# Fitting a minibinder to a Spirochaetota histidine kinase

A tyrosine stands out from one helix of the target, a histidine kinase from Spirochaetota (possibly just one domain of it), amid a hydrophobic patch edged with acidic residues. A 76-residue minibinder faces this site with its first and third helices. All structures and binding effects here are computed, not measured.

Target: MINGKPLILAVDDEESIRDLIKYTFEPHDFEIVTAENGKSAITILEHNPVDVIITDLLMPSMTGLALIREMKKRKSSIPIIIITAYGNTEMVKEIIAEGVFRLIEKPLDFDILIPIVNEAIEYKKDQENK

Starting binder: PSSREAFVRLLEMLRGYETISSDAIIRFVEENARLFDGHLVKILRIYGENKRERPGDEVLVALIERAIRIIEEANQ

Folding the sequences together gives this model.
């Protein structure tokens, strides 16, 4: 939470996709921060109270799968939403085994993504309220 | 409006295209075309490409493509 709003971290190696997410989410009641790879994402997570992570699966330097595993090693409860291109069946199986909050196939559809982000925010609130 | 504000509004209008008239969207684009640089056009192309892969979005895709043409013509 930042400024009374959920803080969403969007991780994607393509600037235009990061900006599309930011502009699409701006009218909604979220704060958005972006990272270009998993390494930058970790730095942001270390300094910011992130509520939801949205990450592309395939990125240079640190993959979305590597990011998921790092967050699990750190015992993070932050829900992770994975965006993936269908056709990488082995990696999809690994993602399911890692237990992410949601896996979404490309092409990116914000009419689907935005409600899932709201579900993830509510999930995190429920975990914090034990 | 700023380039950012105009672009956010355009995305909102495009998401609501079924209830907002195509004419209203195109007029907004015409009025604000010079605010949209090549980076914003690239973002709009990505949005259109994402929608092209879905059944039932053909009207929206055509609208996005028309908007891009108007923006590019205005900035030549």
């Amino acid at each position: 939470m930042i400024n009374g709003k959920p803080l969403i971290l969007a991780v994607d190696d393509e600037e235009s996709i990061r900006d599309l997410i930011k502009y699409t989410f701006e009218p909604h009641d979220f704060e958005i921060v972006t990272a270009e790879n998993g390494k930058s994402a970790i730095t942001i997570l270390e300094h910011n109270p992130v509520d939801v992570i949205i990450t592309d699966l395939l990125m240079p330097s640190m993959t979305g799968l590597a990011l998921i595993r790092e967050m699990k090693k750190r015992k993070s409860s932050i829900p992770i939403i994975i965006i993936t291109a269908y056709g990488n069946t082995e990696m999809v199986k690994e993602i399911i085994a890692e237990g992410v909050f949601r896996l979404i196939e490309k092409p990116l559809d914000f009419d689907i993504l935005i409600p899932i982000v709201n579900e993830a925010i509510e999930y995190k609130k429920d975990q914090e309220n034990k | 409006p700023s380039s950012r504000e105009a672009f956010v509004r355009l995305l909102e209008m495009l998401r609501g295209y079924e209830t907002i008239s195509s004419d209203a969207i195109i007029r907004f684009v015409e009025e604000n075309a010079r605010l949209f640089d090549g980076h914003l056009v690239k973002i709009l192309r990505i949005y259109g490409e994402n929608k092209r892969e879905r059944p039932g979005d053909e009207v929206l895709v055509a609208l996005i493509e028309r908007a891009i043409r108007i923006i590019e013509e205005a900035n030549q």

Every change is to the binder, and each variant is built on and compared with the incumbent, the best design so far.

## 1. Arg4→Gly

Arg4, in helix 1, lies against target Tyr23 and forms a salt bridge with Glu26. Once glycine is introduced, predicted binding weakens. No reliable pose emerges; losing the side chain and loosening the helix may both contribute.

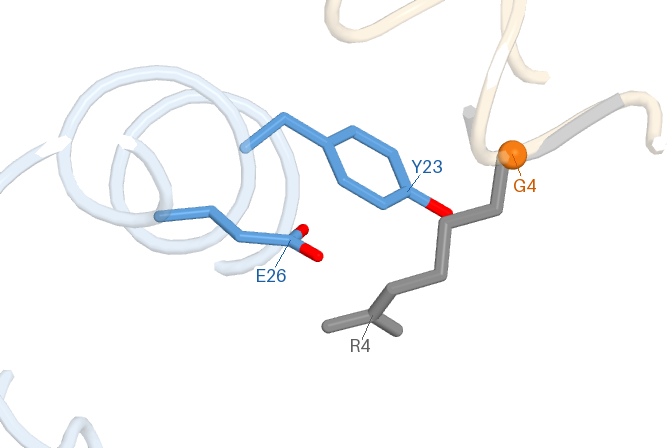
Arg4→Gly overlaid on the earlier pose near Tyr23 and Glu26, with the old side chain gray, the new orange and target residues blue. Dashes in these pictures mark polar contacts in a single prediction; a bond that most other predictions lack is treated as absent in the text.

## 2. His39→Gln

His39, in helix 3, touches target Glu15 and hydrogen-bonds to Asp19. With glutamine, the binder may well bind less avidly, according to the model. Its placement is uncertain, but a flexible amide plausibly substitutes poorly for the ring.

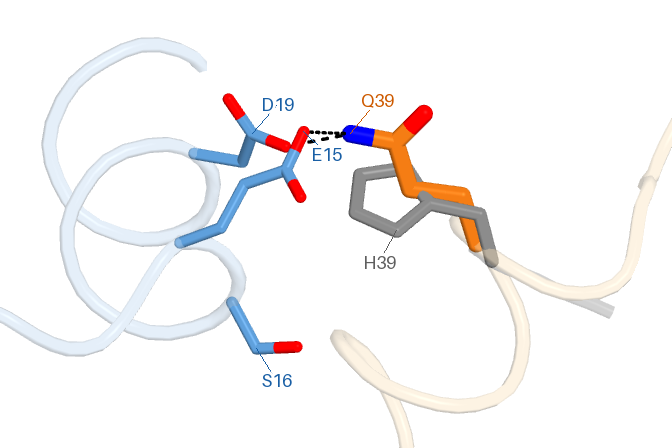
His39→Gln with target Glu15, Ser16 and Asp19.

## 3. Glu53→Asp

Glu53, late in helix 3, rests on target Pro107. The binder bearing aspartate is predicted to engage about as tightly as the incumbent, which stays. The shorter side chain makes no steady contact, suggesting glutamate contributes little overall.

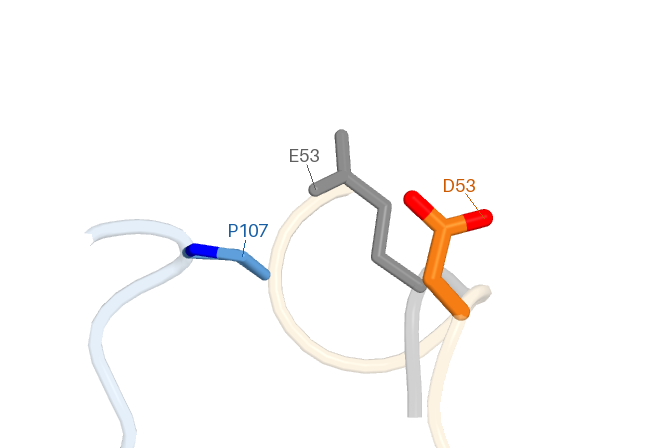
Glu53→Asp beside target Pro107.

## 4. Asn50→Asp

Asn50, in helix 3, also meets target Pro107. On trying aspartate, modelled binding drops. No dependable pose results, perhaps because the new negative charge sits close to target Asp109.

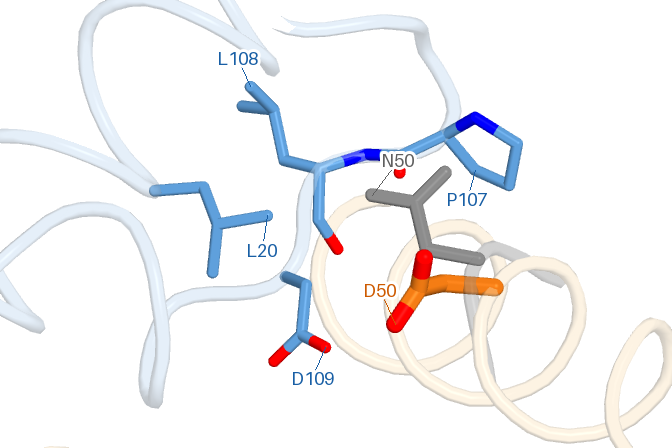
Asn50→Asp with target Leu20, Pro107, Leu108 and Asp109.

## 5. Ile46→Val

Ile46, midway along helix 3, contacts target Ser16 and Ile17. Once valine is introduced, the binder is predicted to be neither tighter nor weaker, and isoleucine stays. Valine keeps both partners while other contacts reshuffle, so the missing methyl group seems dispensable.

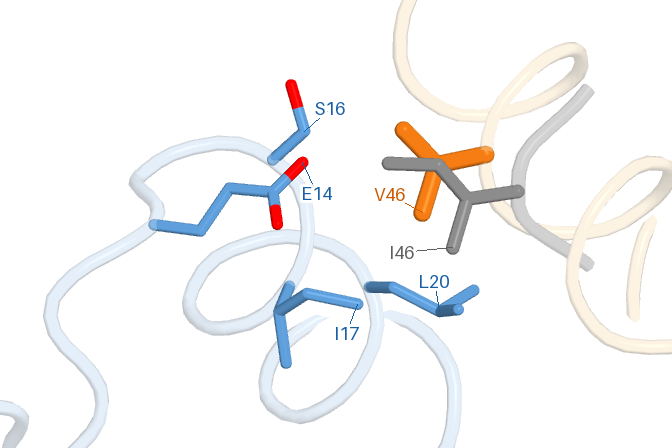
Ile46→Val with target Ser16, Ile17 and Leu20.

## 6. Ile43→Val + Ile46→Met

In helix 3, Ile43 covers target Ser16, Leu20 and Tyr23, while Ile46 meets Ser16 and Ile17. With both changes, the binder is expected to bind less avidly. The pose is unresolved; valine could underfill its site or methionine crowd the neighboring one.

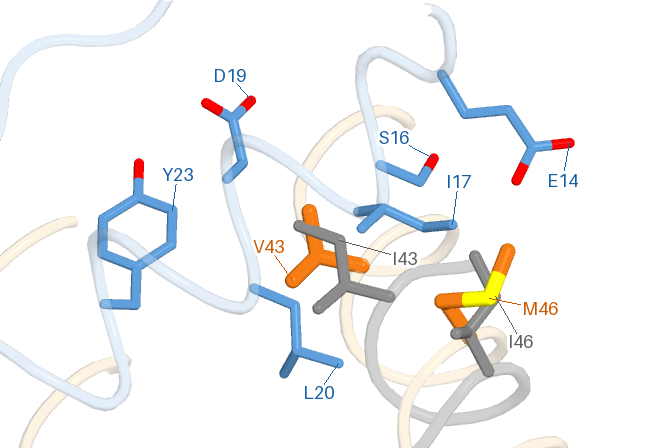
Ile43→Val + Ile46→Met with target Ser16, Ile17, Leu20 and Tyr23.

## 7. Glu53→Gln

Glu53 is still lying against target Pro107. The binder bearing glutamine engages more tightly in the prediction and becomes the incumbent. Glutamine keeps that contact and, unlike aspartate, sheds the negative charge, which probably suits a loop carrying target Asp109.

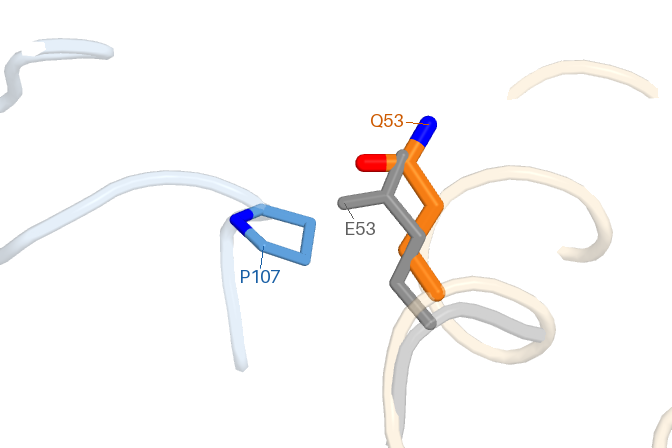
Glu53→Gln beside target Pro107.

## 8. Glu12→Leu + Arg15→Leu

In helix 1, Glu12 touches target Pro27, while Arg15 hydrogen-bonds to His28 and pairs with Asp111. On trying two leucines, computed binding falls sharply. No credible pose remains. Losing the arginine's polar bonds is a likely cause, though neither change is tested alone.

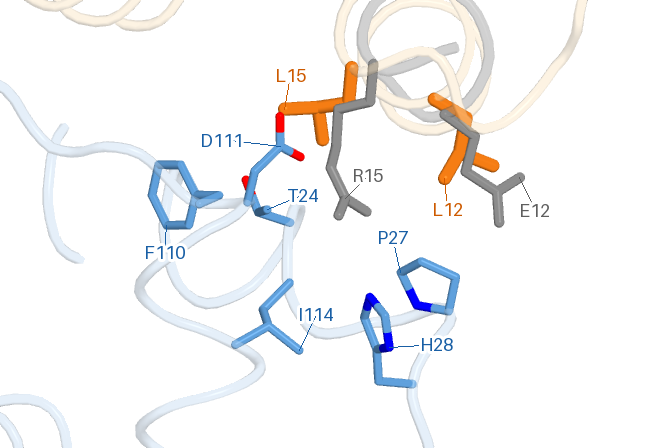
Glu12→Leu + Arg15→Leu with target Pro27, His28 and Asp111.

## 9. Ile43→Leu

In the incumbent, Ile43 contacts target Ser16, Asp19, Leu20 and Tyr23. Once leucine is introduced, the binder becomes much tighter in the model, and the change is kept. Leucine retains all but Leu20, which binder Phe7 and Ile46 now reach. Moving the side chain's branch outward may let both helices settle better onto the hydrophobic patch.

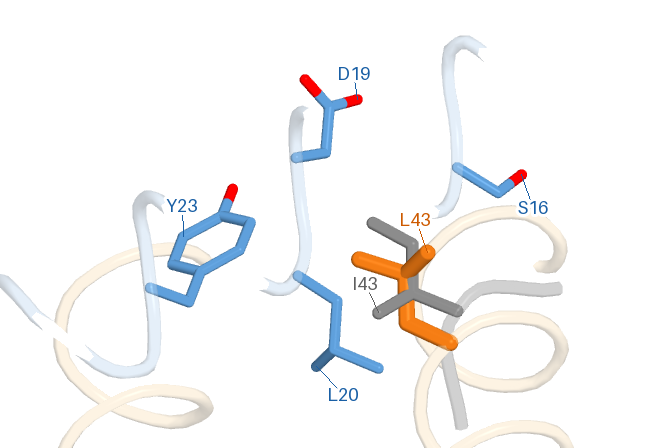
Ile43→Leu with target Ser16, Asp19, Leu20 and Tyr23.

## 10. Arg4→Pro + Glu12→Asn

Arg4 lies on target Tyr23 and pairs with Glu26; Glu12 touches Pro27. With these changes, the binder is predicted to bind less avidly. Pro4 still meets Tyr23 and Asn12 meets Pro27, but the Glu26 contact is gone. That echoes the glycine variant, although the two changes cannot be separated.

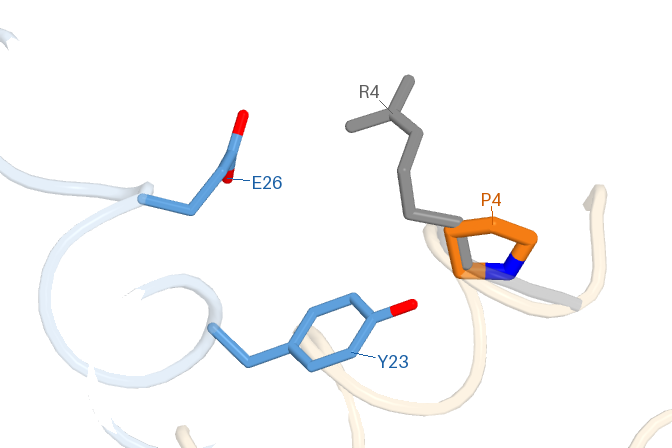
Arg4→Pro with target Tyr23 and Glu26.

## 11. Val8→Tyr + Leu40→Tyr

Val8, in helix 1, nestles among target Tyr23, Glu26 and Pro27; Leu40, in helix 3, also touches Tyr23. The binder bearing both tyrosines is modelled to engage far less tightly. It finds no convincing pose, possibly because one or both rings crowd Tyr23.

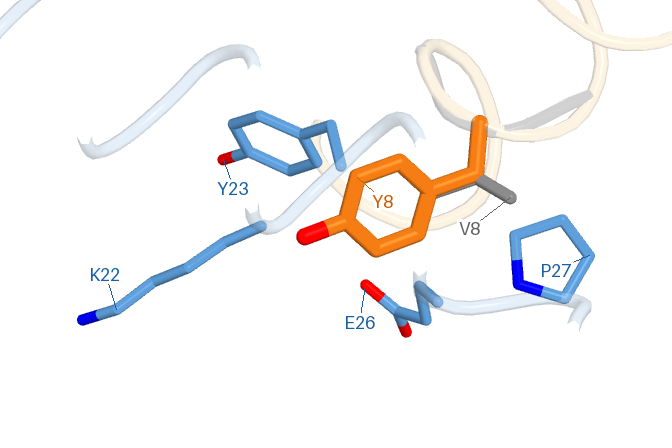
Val8→Tyr overlaid on the earlier pose near target Tyr23, Glu26 and Pro27.

## 12. Leu11→Tyr

Leu11, in helix 1, presses against target Tyr23. On trying tyrosine, predicted binding drops steeply. There is no trustworthy pose to inspect, but the hydroxyl may be hard to accommodate in such hydrophobic surroundings.

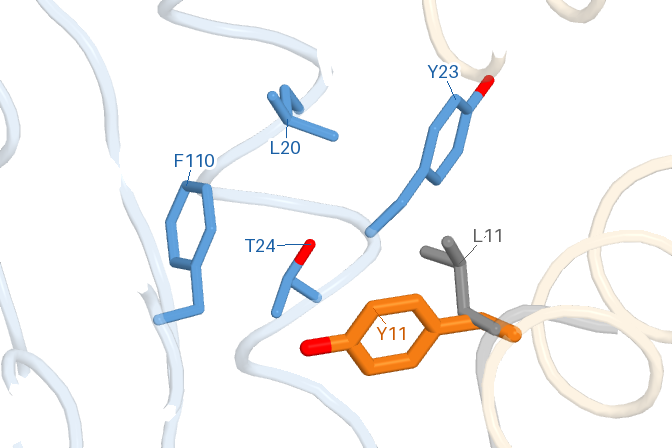
Leu11→Tyr with target Leu20, Tyr23, Thr24 and Phe110.

## 13. Asn50→Gly

Asn50 now hydrogen-bonds to the backbone of target Leu108. Once glycine is introduced, the binder becomes tighter by prediction and takes over as incumbent. Gly50 only grazes Leu108 and Asp109, but binder Arg15 gains a bond to the target's Thr24 backbone, and His39 and Lys42 regain Glu15 and Ser16, respectively. Removing the side chain may let the helix seat better.

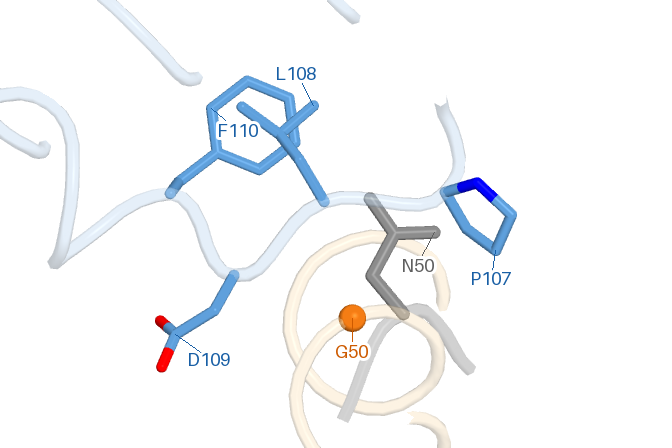
Asn50→Gly with target Pro107, Leu108, Asp109 and Phe110.

## 14. Leu43→Arg

Leu43 here contacts target Ser16, Asp19, Leu20 and Tyr23. With arginine, the binder is expected to bind far less avidly. No stable placement is found; burying a long, charged side chain probably costs more than nearby Asp19 can repay.

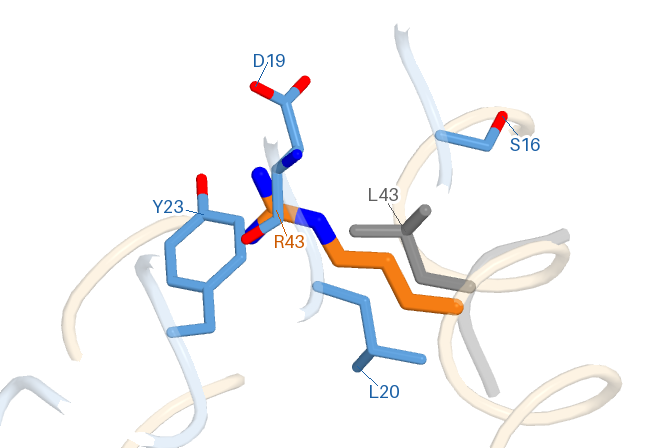
Leu43→Arg overlaid on the earlier pose near target Ser16, Asp19, Leu20 and Tyr23.

## 15. Leu11→Phe + Glu12→Ser

Leu11 touches target Tyr23, and Glu12 touches Pro27. The binder bearing both changes is predicted to engage more tightly and becomes the incumbent. Phe11 spans Leu20, Tyr23 and Thr24, while Ser12 has no lasting contact and binder Arg4 loses its salt bridge. A ring without tyrosine's hydroxyl plausibly suits the patch, but removing an acid could also help, so the credit belongs to the pair.

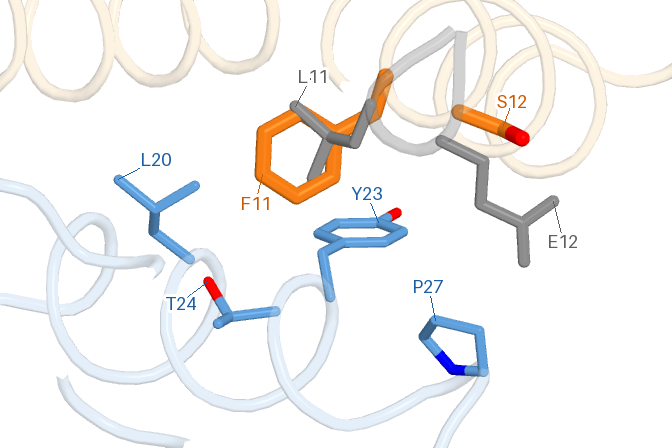
Leu11→Phe + Glu12→Ser with target Leu20, Tyr23, Thr24 and Pro27.

## 16. His39→Arg

His39 sits against target Glu15, Ser16 and Asp19, hydrogen-bonding to the last. On trying arginine, modelled binding falls a long way. Arg39 merely brushes Asp19 and Tyr23, and the hydrogen bond disappears. Taken with glutamine, this suggests histidine's compact shape matters more than positive charge.

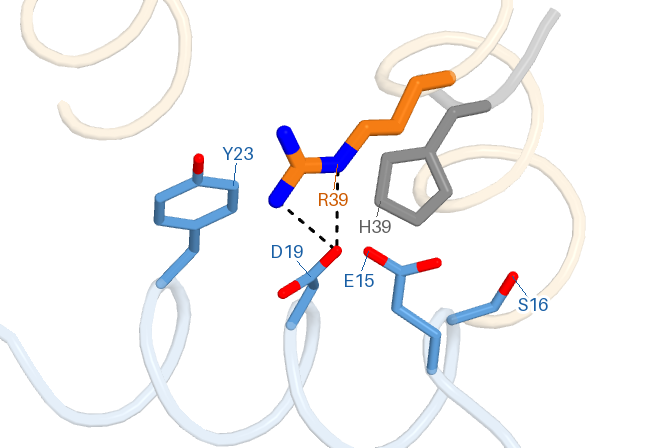
His39→Arg with target Glu15, Ser16, Asp19 and Tyr23.

## 17. Leu40→Lys + Gly50→Leu

Leu40 now skims target Tyr23, and Gly50 lightly touches Pro107, Leu108 and Asp109. Once both changes are introduced, predicted binding is much weaker. The pose is indeterminate; leucine may obstruct the loop, or lysine may disturb packing near Tyr23.

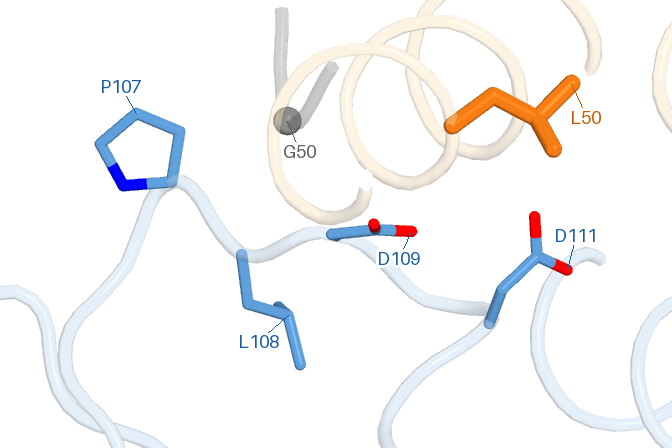
Gly50→Leu overlaid on the earlier pose near target Pro107, Leu108, Asp109 and Asp111.

## 18. Leu43→Lys + Gln53→Phe

Leu43 contacts target Ser16, Asp19 and Tyr23, and Gln53 rests on Pro107. With these changes, the binder is computed to bind far less avidly. No clear pose survives. The arginine variant casts suspicion on a charge at position 43, but phenylalanine's part is unknown.

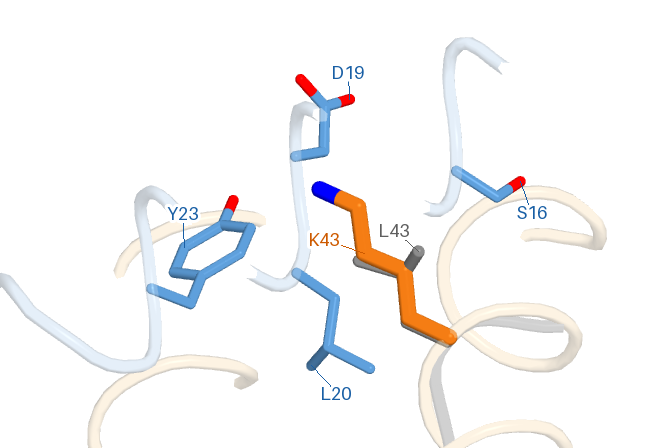
Leu43→Lys overlaid on the earlier pose near target Ser16, Asp19, Leu20 and Tyr23.

## What the target wants

The best design is variant 15, carrying Leu11→Phe + Glu12→Ser + Ile43→Leu + Asn50→Gly + Glu53→Gln. Its interface is confidently modelled, and its predicted binding is far stronger than the starting binder's.

Final binder: PSSREAFVRLFSMLRGYETISSDAIIRFVEENARLFDGHLVKLLRIYGEGKRQRPGDEVLVALIERAIRIIEEANQ

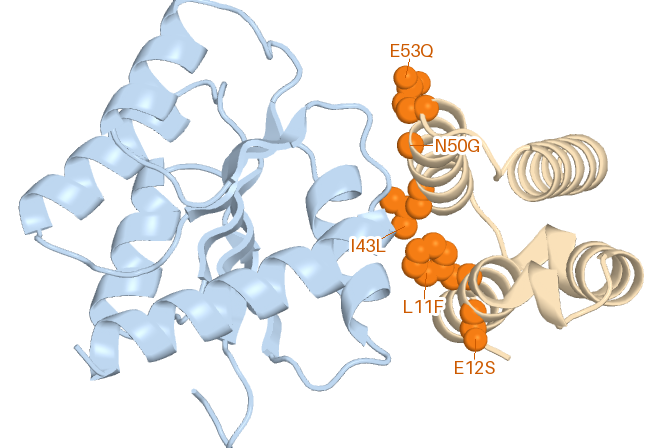
The final complex, with the target pale blue, the binder pale orange and side chains that differ from the start as orange spheres.

The predictions favor a close hydrophobic fit around target Tyr23 and Leu20. On the binder, that means leucine at 43, phenylalanine at 11 (tested only alongside Ser12) and isoleucine or valine at 46, supported by Arg4, Phe7 and Val8.

At the acidic rim, they favor keeping binder His39 against target Asp19. The final model also pairs binder Arg15 with target Asp111, Lys51 with Asp109 and Asp111, and Arg54 with Asp109, while binder Tyr47 hydrogen-bonds to Asp111; none of these four is changed in isolation. Facing the target's Pro107 loop, glycine is preferred at binder position 50 and neutral glutamine at 53.

The predictions argue against glycine at binder position 4, tyrosine at 11, glutamine or arginine at 39, positive charge at 43 and aspartate at 50. Paired changes also suggest caution with bulky residues at 8, 40 and 50.